Minibinder variants against a MazG-like protein

The target was a MazG-like nucleotide pyrophosphohydrolase family protein.

Target sequence: MSVRPPQFQDRHVSSGLNVLEYELMAERADALGRHGTKVEKALEQLRGRAEQGCSPAEREELLDLAADAVWAFFIQREICGLRDQRDIVRRYAIPKEVLARVGIVRRTGS

Starting binder sequence: GKGLSEAEILEKQQLLMEEFEDSIIETGRNFVYDFLAEDGDSEAELEAKIENIIAAAREQFAKLAYEDFVAYSEKQAQ

All structures and binding outcomes here were predicted by computation, and none was measured.

1. With S23->Y, E26->D and L64->P, the binder was far less likely to bind, by the model, than the starting design, which remained the reference. Binder S23 had hydrogen-bonded to target E78 and R83, binder E26 had paired with that arginine, and binder L64 had rested on target A72, I75, Q76 and I79. The mutant could not be placed reliably. Proline probably disrupted the binder's second helix, though its effect was not isolated.

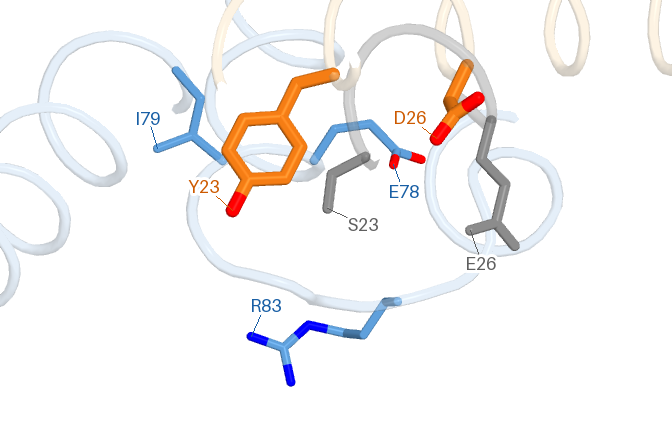
S23->Y and E26->D are shown with target E78, I79 and R83, with old side chains gray, new ones orange and target residues blue. Throughout, dashed lines are the polar contacts of just the one model drawn; some don't hold up in repeat predictions, and the text doesn't count them.

2. E19->K, I53->H and K75->R were together expected to enhance affinity. Binder K19 turned a like-charge encounter with target E21 into a salt bridge, a plausible source of the gain. Position 53 traded packing against target W71 and V102 for a hydrogen bond to the V102 backbone and contact with G103. Binder R75 kept the salt bridge to target E27, dropped the one to D30 and bonded to the target's E23 backbone. This design became the reference.

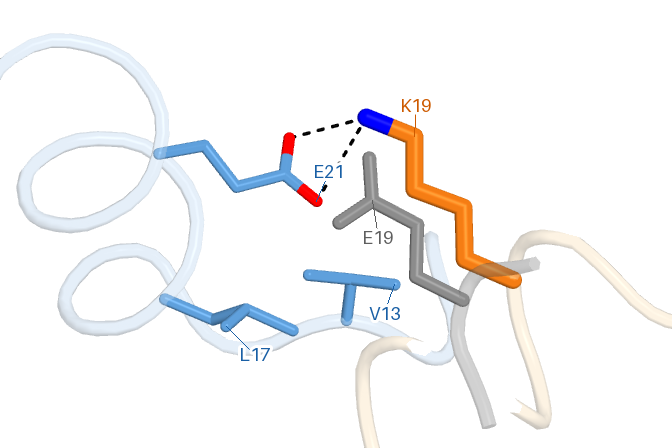
E19->K is shown with target V13, L17 and E21.

3. The combination of E26->P, D34->K and H53->F was strongly disfavored by the calculation. Binder P26 removed the salt bridge to target R83 and may have distorted the first helix, while binder K34 put a positive charge beside target R86. Either could explain the result. Binder F53 lay against target W71 instead of V102 and G103.

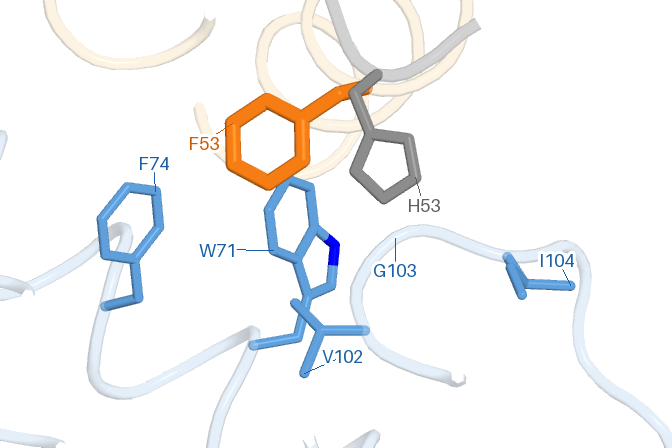
H53->F is shown with target W71, F74, V102, G103 and I104.

4. F31->M, F35->Q and A71->V were predicted to be severely damaging. Binder F31 had contacted target W71, F74, L99 and V102, and binder F35 had covered target Q85, R86, V89 and L99. Binder A71 had only grazed target E27. No dependable complex emerged, probably because both rings were taken from a largely hydrophobic surface.

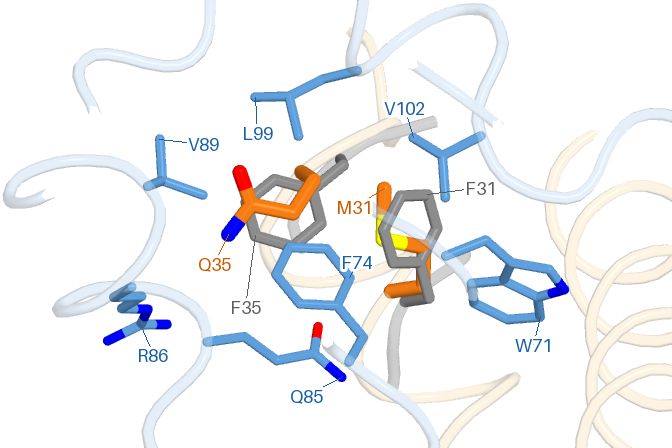
F31->M and F35->Q appear with target W71, F74, Q85, R86, V89, L99 and V102.

5. A design carrying L15->Y and Y72->F was less likely to bind, by the model. Binder position 15 touched target L17 with either side chain. Binder F72 stayed against target E23, L24 and E27, but lost contact with L20 and lacked the hydroxyl that had bonded to E23. That bond may matter, although the two mutations were not separated.

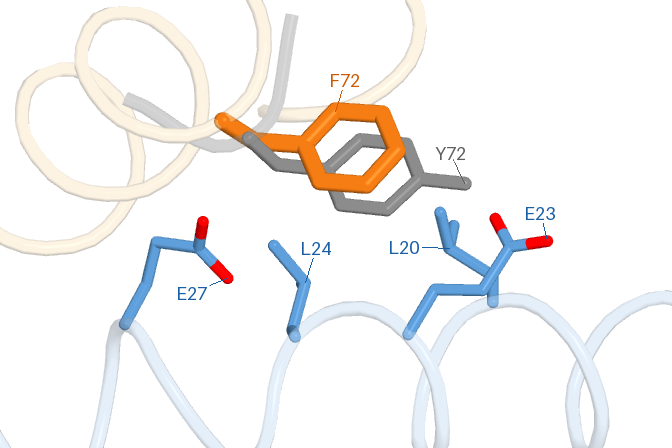
Y72->F is shown with target L20, E23, L24 and E27.

6. Q60->M and R75->K were predicted to be tolerated, with no real gain, so the reference stood. Binder M60 met target W71, A72 and I75 as glutamine had, suggesting that this position needed packing more than polarity. Binder K75 lost the bond to the target's E23 backbone but still paired with target E27.

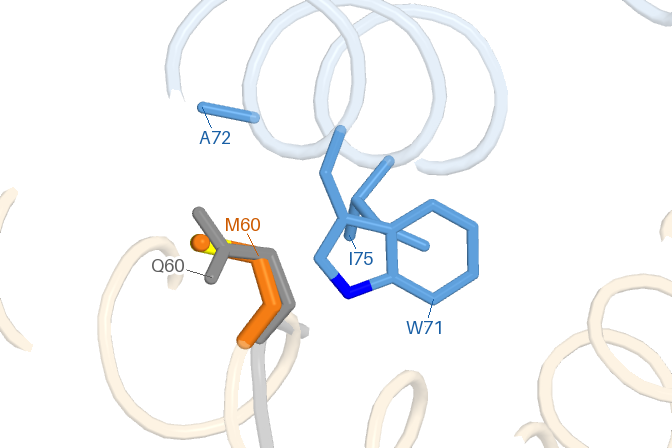
Q60->M is shown with target W71, A72 and I75.

7. F20->Y, S23->M and H53->I were favored by the calculation and carried forward. Binder position 20 shifted from target I79 to a hydrogen bond with target E21, and binder M23 touched target E78 as serine had. Restoring isoleucine at 53 gave up the backbone bond but recovered nonpolar contact with target W71 and V102. Since the opposite swap was also part of a favored design, neither residue was clearly preferable there.

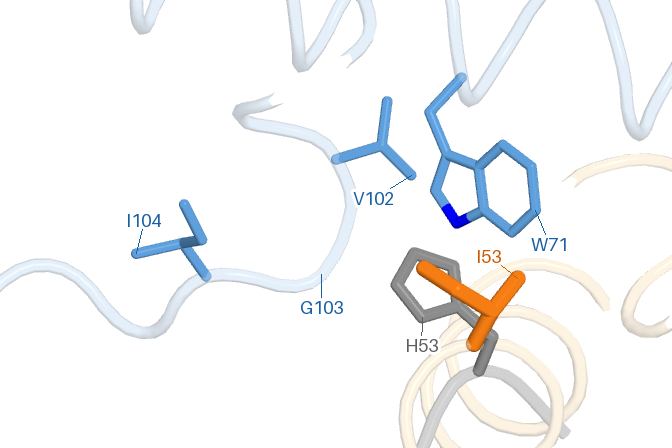
H53->I appears with target W71, V102, G103 and I104.

8. Introducing E26->H, F61->V and Y72->E was expected to reduce affinity. Binder H26 lost the salt bridge to target R83, whereas the smaller binder V61 still reached target I75 and I79. Glutamate at 72 gave up the tyrosine's packing and hydrogen bond and only brushed target E23, perhaps repelled by this acidic stretch.

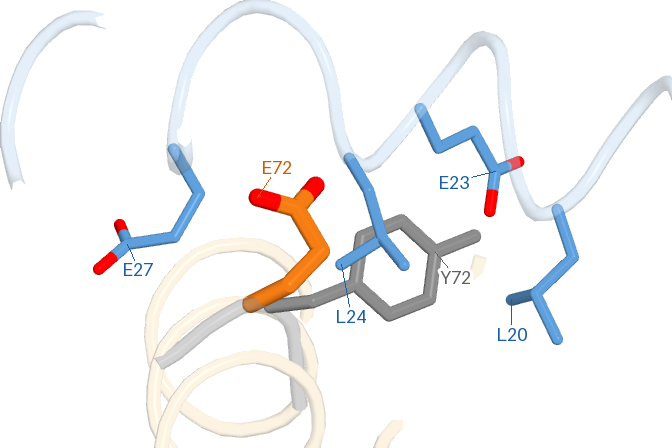
Y72->E is shown with target L20, E23, L24 and E27.

9. F35->M, L64->W and Y72->N made the design much less likely to bind, by the model. The original residues had occupied separate patches, around target V89, I75 and E23 respectively. Tryptophan may have been too bulky for the leucine's site, and the other mutations each removed a ring. The modelled complex was too uncertain to show new contacts.

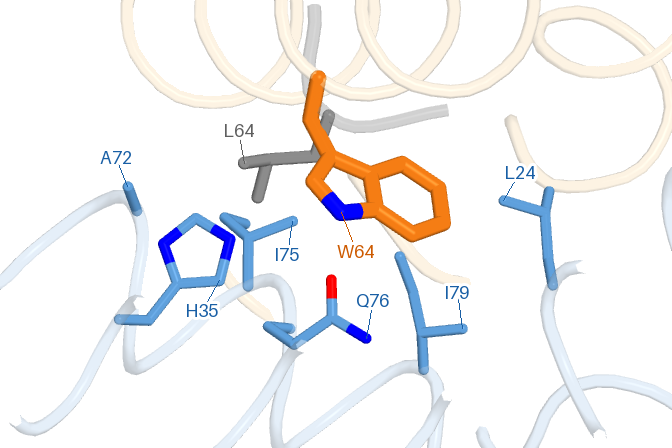
L64->W is shown with target L24, H35, A72, I75, Q76 and I79.

10. Together, E8->P, K12->H and Y72->E were expected to reduce affinity sharply. Binder H12 lost the lysine's contact with target L20, and binder E72 no longer held the patch around target E23. Binder position 8 had no lasting contact before or after, so any harm from proline presumably came through the first helix.

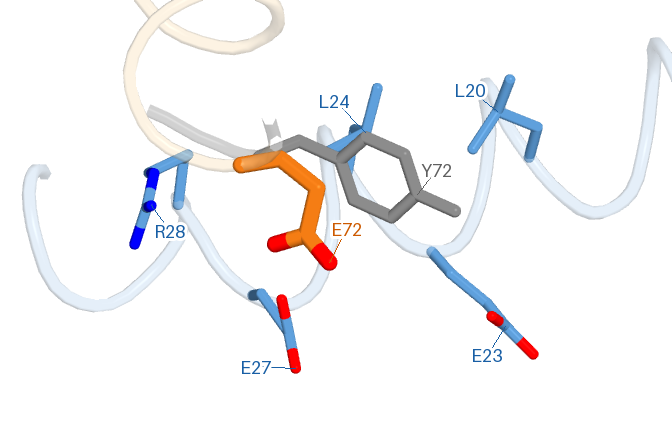
Y72->E appears with target L20, E23, L24, E27 and R28.

11. With Y20->W, D34->F and L64->V, the design was about as likely to bind, by the model, as the reference, which was retained. Binder W20 left target E21 for I79, and binder F34 stayed against target R86. Binder V64 kept only target I79 from the leucine's broad footprint. New backbone hydrogen bonds joining binder T27 and F31 to target Q85 may have offset that loss.

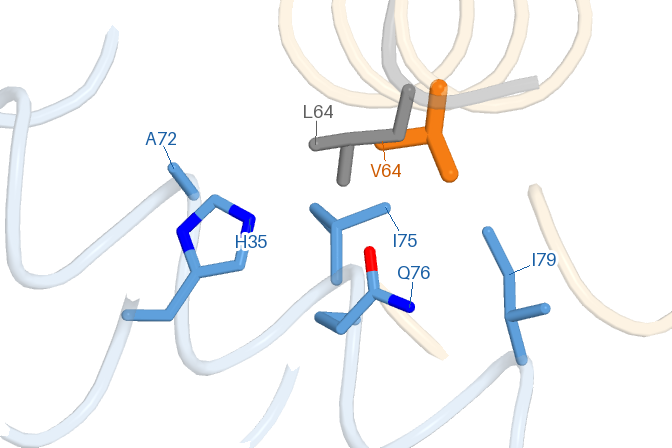
L64->V is shown with target H35, A72, I75, Q76 and I79.

12. L16->F, F31->T and L64->M were disfavored by the calculation. Binder F16 moved from target L17 and E21 to I79, while binder M64 let go of that isoleucine but kept the leucine's other partners. Binder T31 retained target W71 and lost F74, L99 and V102. This small polar residue on a hydrophobic patch seemed the likeliest cause.

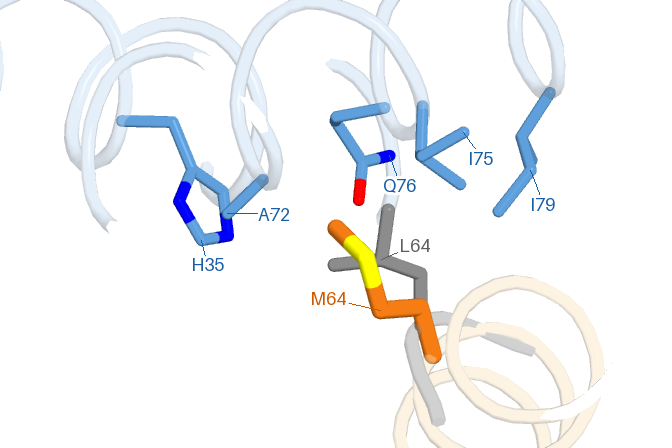
L64->M is shown with target H35, A72, I75, Q76 and I79.

13. The set A37->P, D68->N and R75->K was predicted to be highly damaging. The contacts did not readily explain so large a drop. Binder N68 engaged target L24 and Q76, which aspartate had only skimmed, and binder K75, tolerated in design 6, still paired with target E27. Binder position 37 had no stable contact either way, but proline may have reshaped its loop. Elsewhere, binder Y72 lost its bond to target E23.

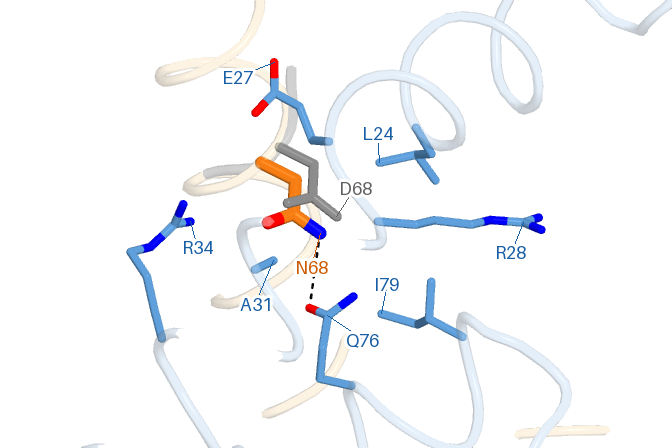
D68->N appears with target L24, E27, R28, A31, R34, Q76 and I79.

14. F35->H, A57->Y and F69->D were heavily disfavored by the calculation, which found no trustworthy arrangement of the chains. Each mutation had a plausible cost. Histidine was more polar than the ring that had covered target V89 and L99, tyrosine added bulk where alanine had met target W71, and aspartate put charge where phenylalanine had touched target L20 and L24.

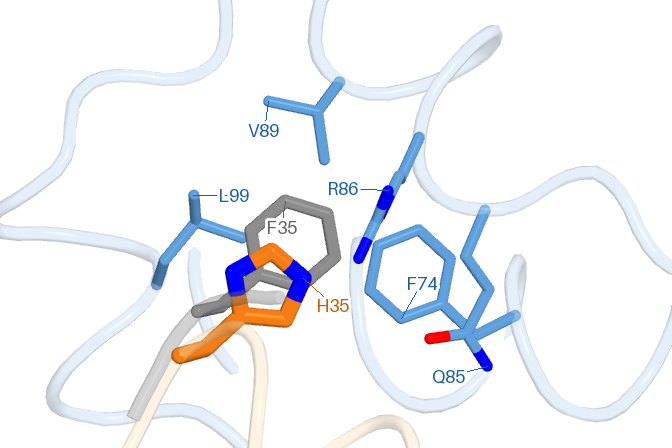
F35->H is shown with target F74, Q85, R86, V89 and L99.

15. Pairing Y20->W with F69->L was predicted to be advantageous, and this design became the reference. Binder W20 exchanged the hydrogen bond to target E21 for packing against I79, while binder L69 preserved contact with target L20 and L24. Binder N52 also gained a bond to the target's G103 backbone. W20 had appeared in design 11 without a net gain, so its value may depend on the accompanying mutations.

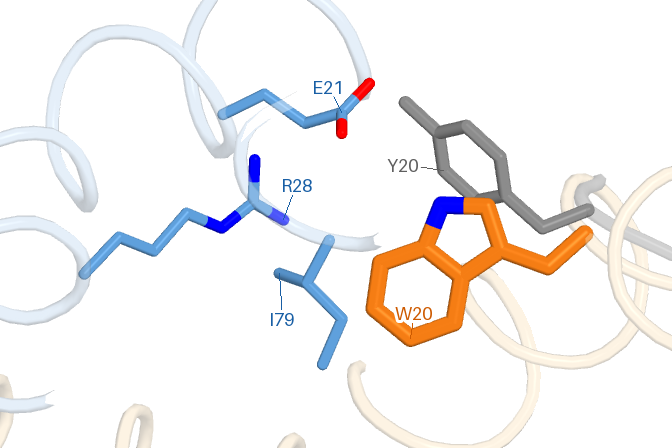
Y20->W is shown with target E21, R28 and I79.

16. F35->V, N52->Q and A71->L were expected to leave affinity about unchanged and were not kept. Binder V35 lost target Q85 and R86 but held V89 and L99, suggesting that the ring was dispensable if nonpolar packing survived. Binder Q52 maintained the bond to target G103 and added contact with I104, while binder L71 made only glancing contact with target E27 and R34.

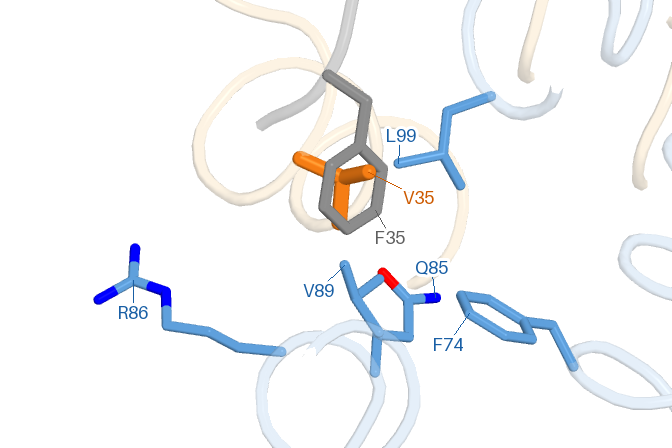
F35->V appears with target F74, Q85, R86, V89 and L99.

17. After L16->F, F31->M and F61->S, the design was less likely to bind, by the model. Binder F16 spread beyond target L17 and E21 onto L20, L24 and R28. However, binder M31 lost target L99 and V102, and binder S61 scarcely reached target I75 and I79. Those hydrophobic losses apparently outweighed the added contact.

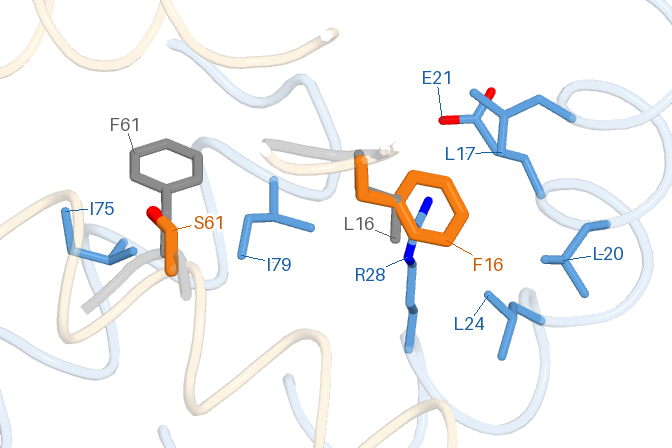
L16->F and F61->S are shown with target L17, L20, E21, L24, R28, I75 and I79.

18. W20->V, F31->L and R75->K were predicted to be damaging. Binder V20 fell short of target I79, and binder L31 kept target W71 and F74 but traded L99 and V102 for Q85. Binder K75 still paired with target E27 and had been tolerated once, so the loss of the two aromatic side chains was the more probable cause.

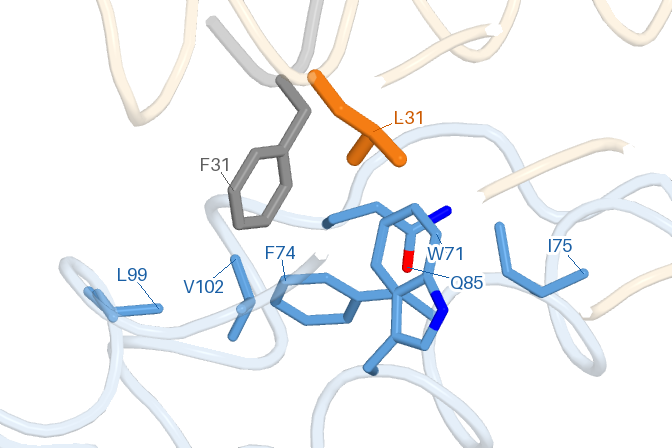
F31->L is shown with target W71, F74, I75, Q85, L99 and V102.

19. K12->L, N30->D and Q60->M were neither favored nor disfavored by the calculation, leaving the reference in place. Binder L12 kept target L20 and added target F8, while binder D30 lost only a marginal contact with target R83. Binder M60 again matched glutamine against target W71, A72 and I75.

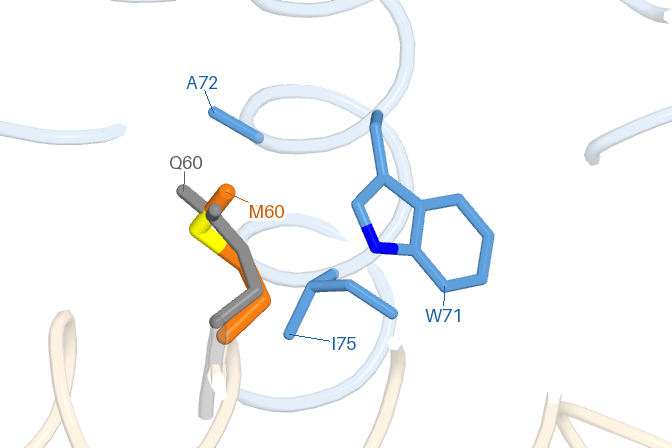
Q60->M appears with target W71, A72 and I75.

Design 15 was the best overall. It was far more likely to bind, by the model, than the start, and its interface was predicted with confidence. Its net mutations were E19->K, F20->W, S23->M, F69->L and K75->R.

Final binder sequence: GKGLSEAEILEKQQLLMEKWEDMIIETGRNFVYDFLAEDGDSEAELEAKIENIIAAAREQFAKLAYEDLVAYSERQAQ

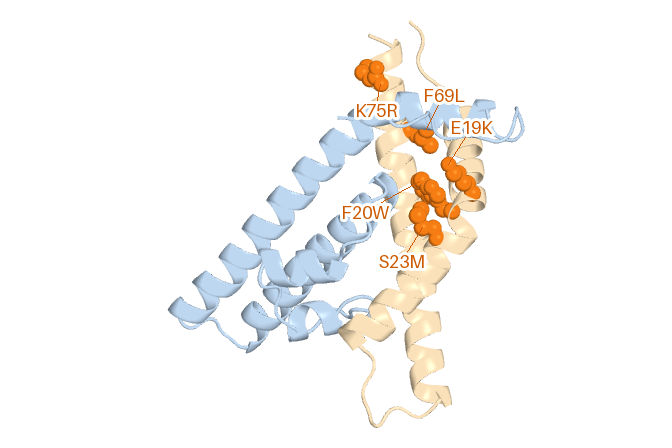
The final complex is shown with the target pale blue, the binder pale orange and side chains that differ from the start as orange spheres.

The predictions favored a binder that covered the target's hydrophobic surface, although no mutation was tested alone and each preference is an inference. Binder F31 spanned target W71, F74, L99 and V102, and every design replacing it was disfavored. Binder position 35 suited a nonpolar residue, phenylalanine or valine, against target V89 and L99. Binder W20, F61 and L64 supplied hydrophobic bulk around target I75 and I79, while binder I53, A56 and A57 lay against target W71. Binder position 60 accepted glutamine or methionine, and 69 accepted leucine or phenylalanine.

Around that core, the predictions favored complementary polar groups: binder K19 beside target E21, binder E26 beside target R83, and arginine or lysine at binder 75 beside target E27. They also favored binder Y72, which offered both a ring for packing and a hydroxyl for target E23. They argued against proline in either helix or the connecting loop, like charges facing each other, small or polar replacements at binder 31, 61 and 69, and much larger residues at binder 57 and 64.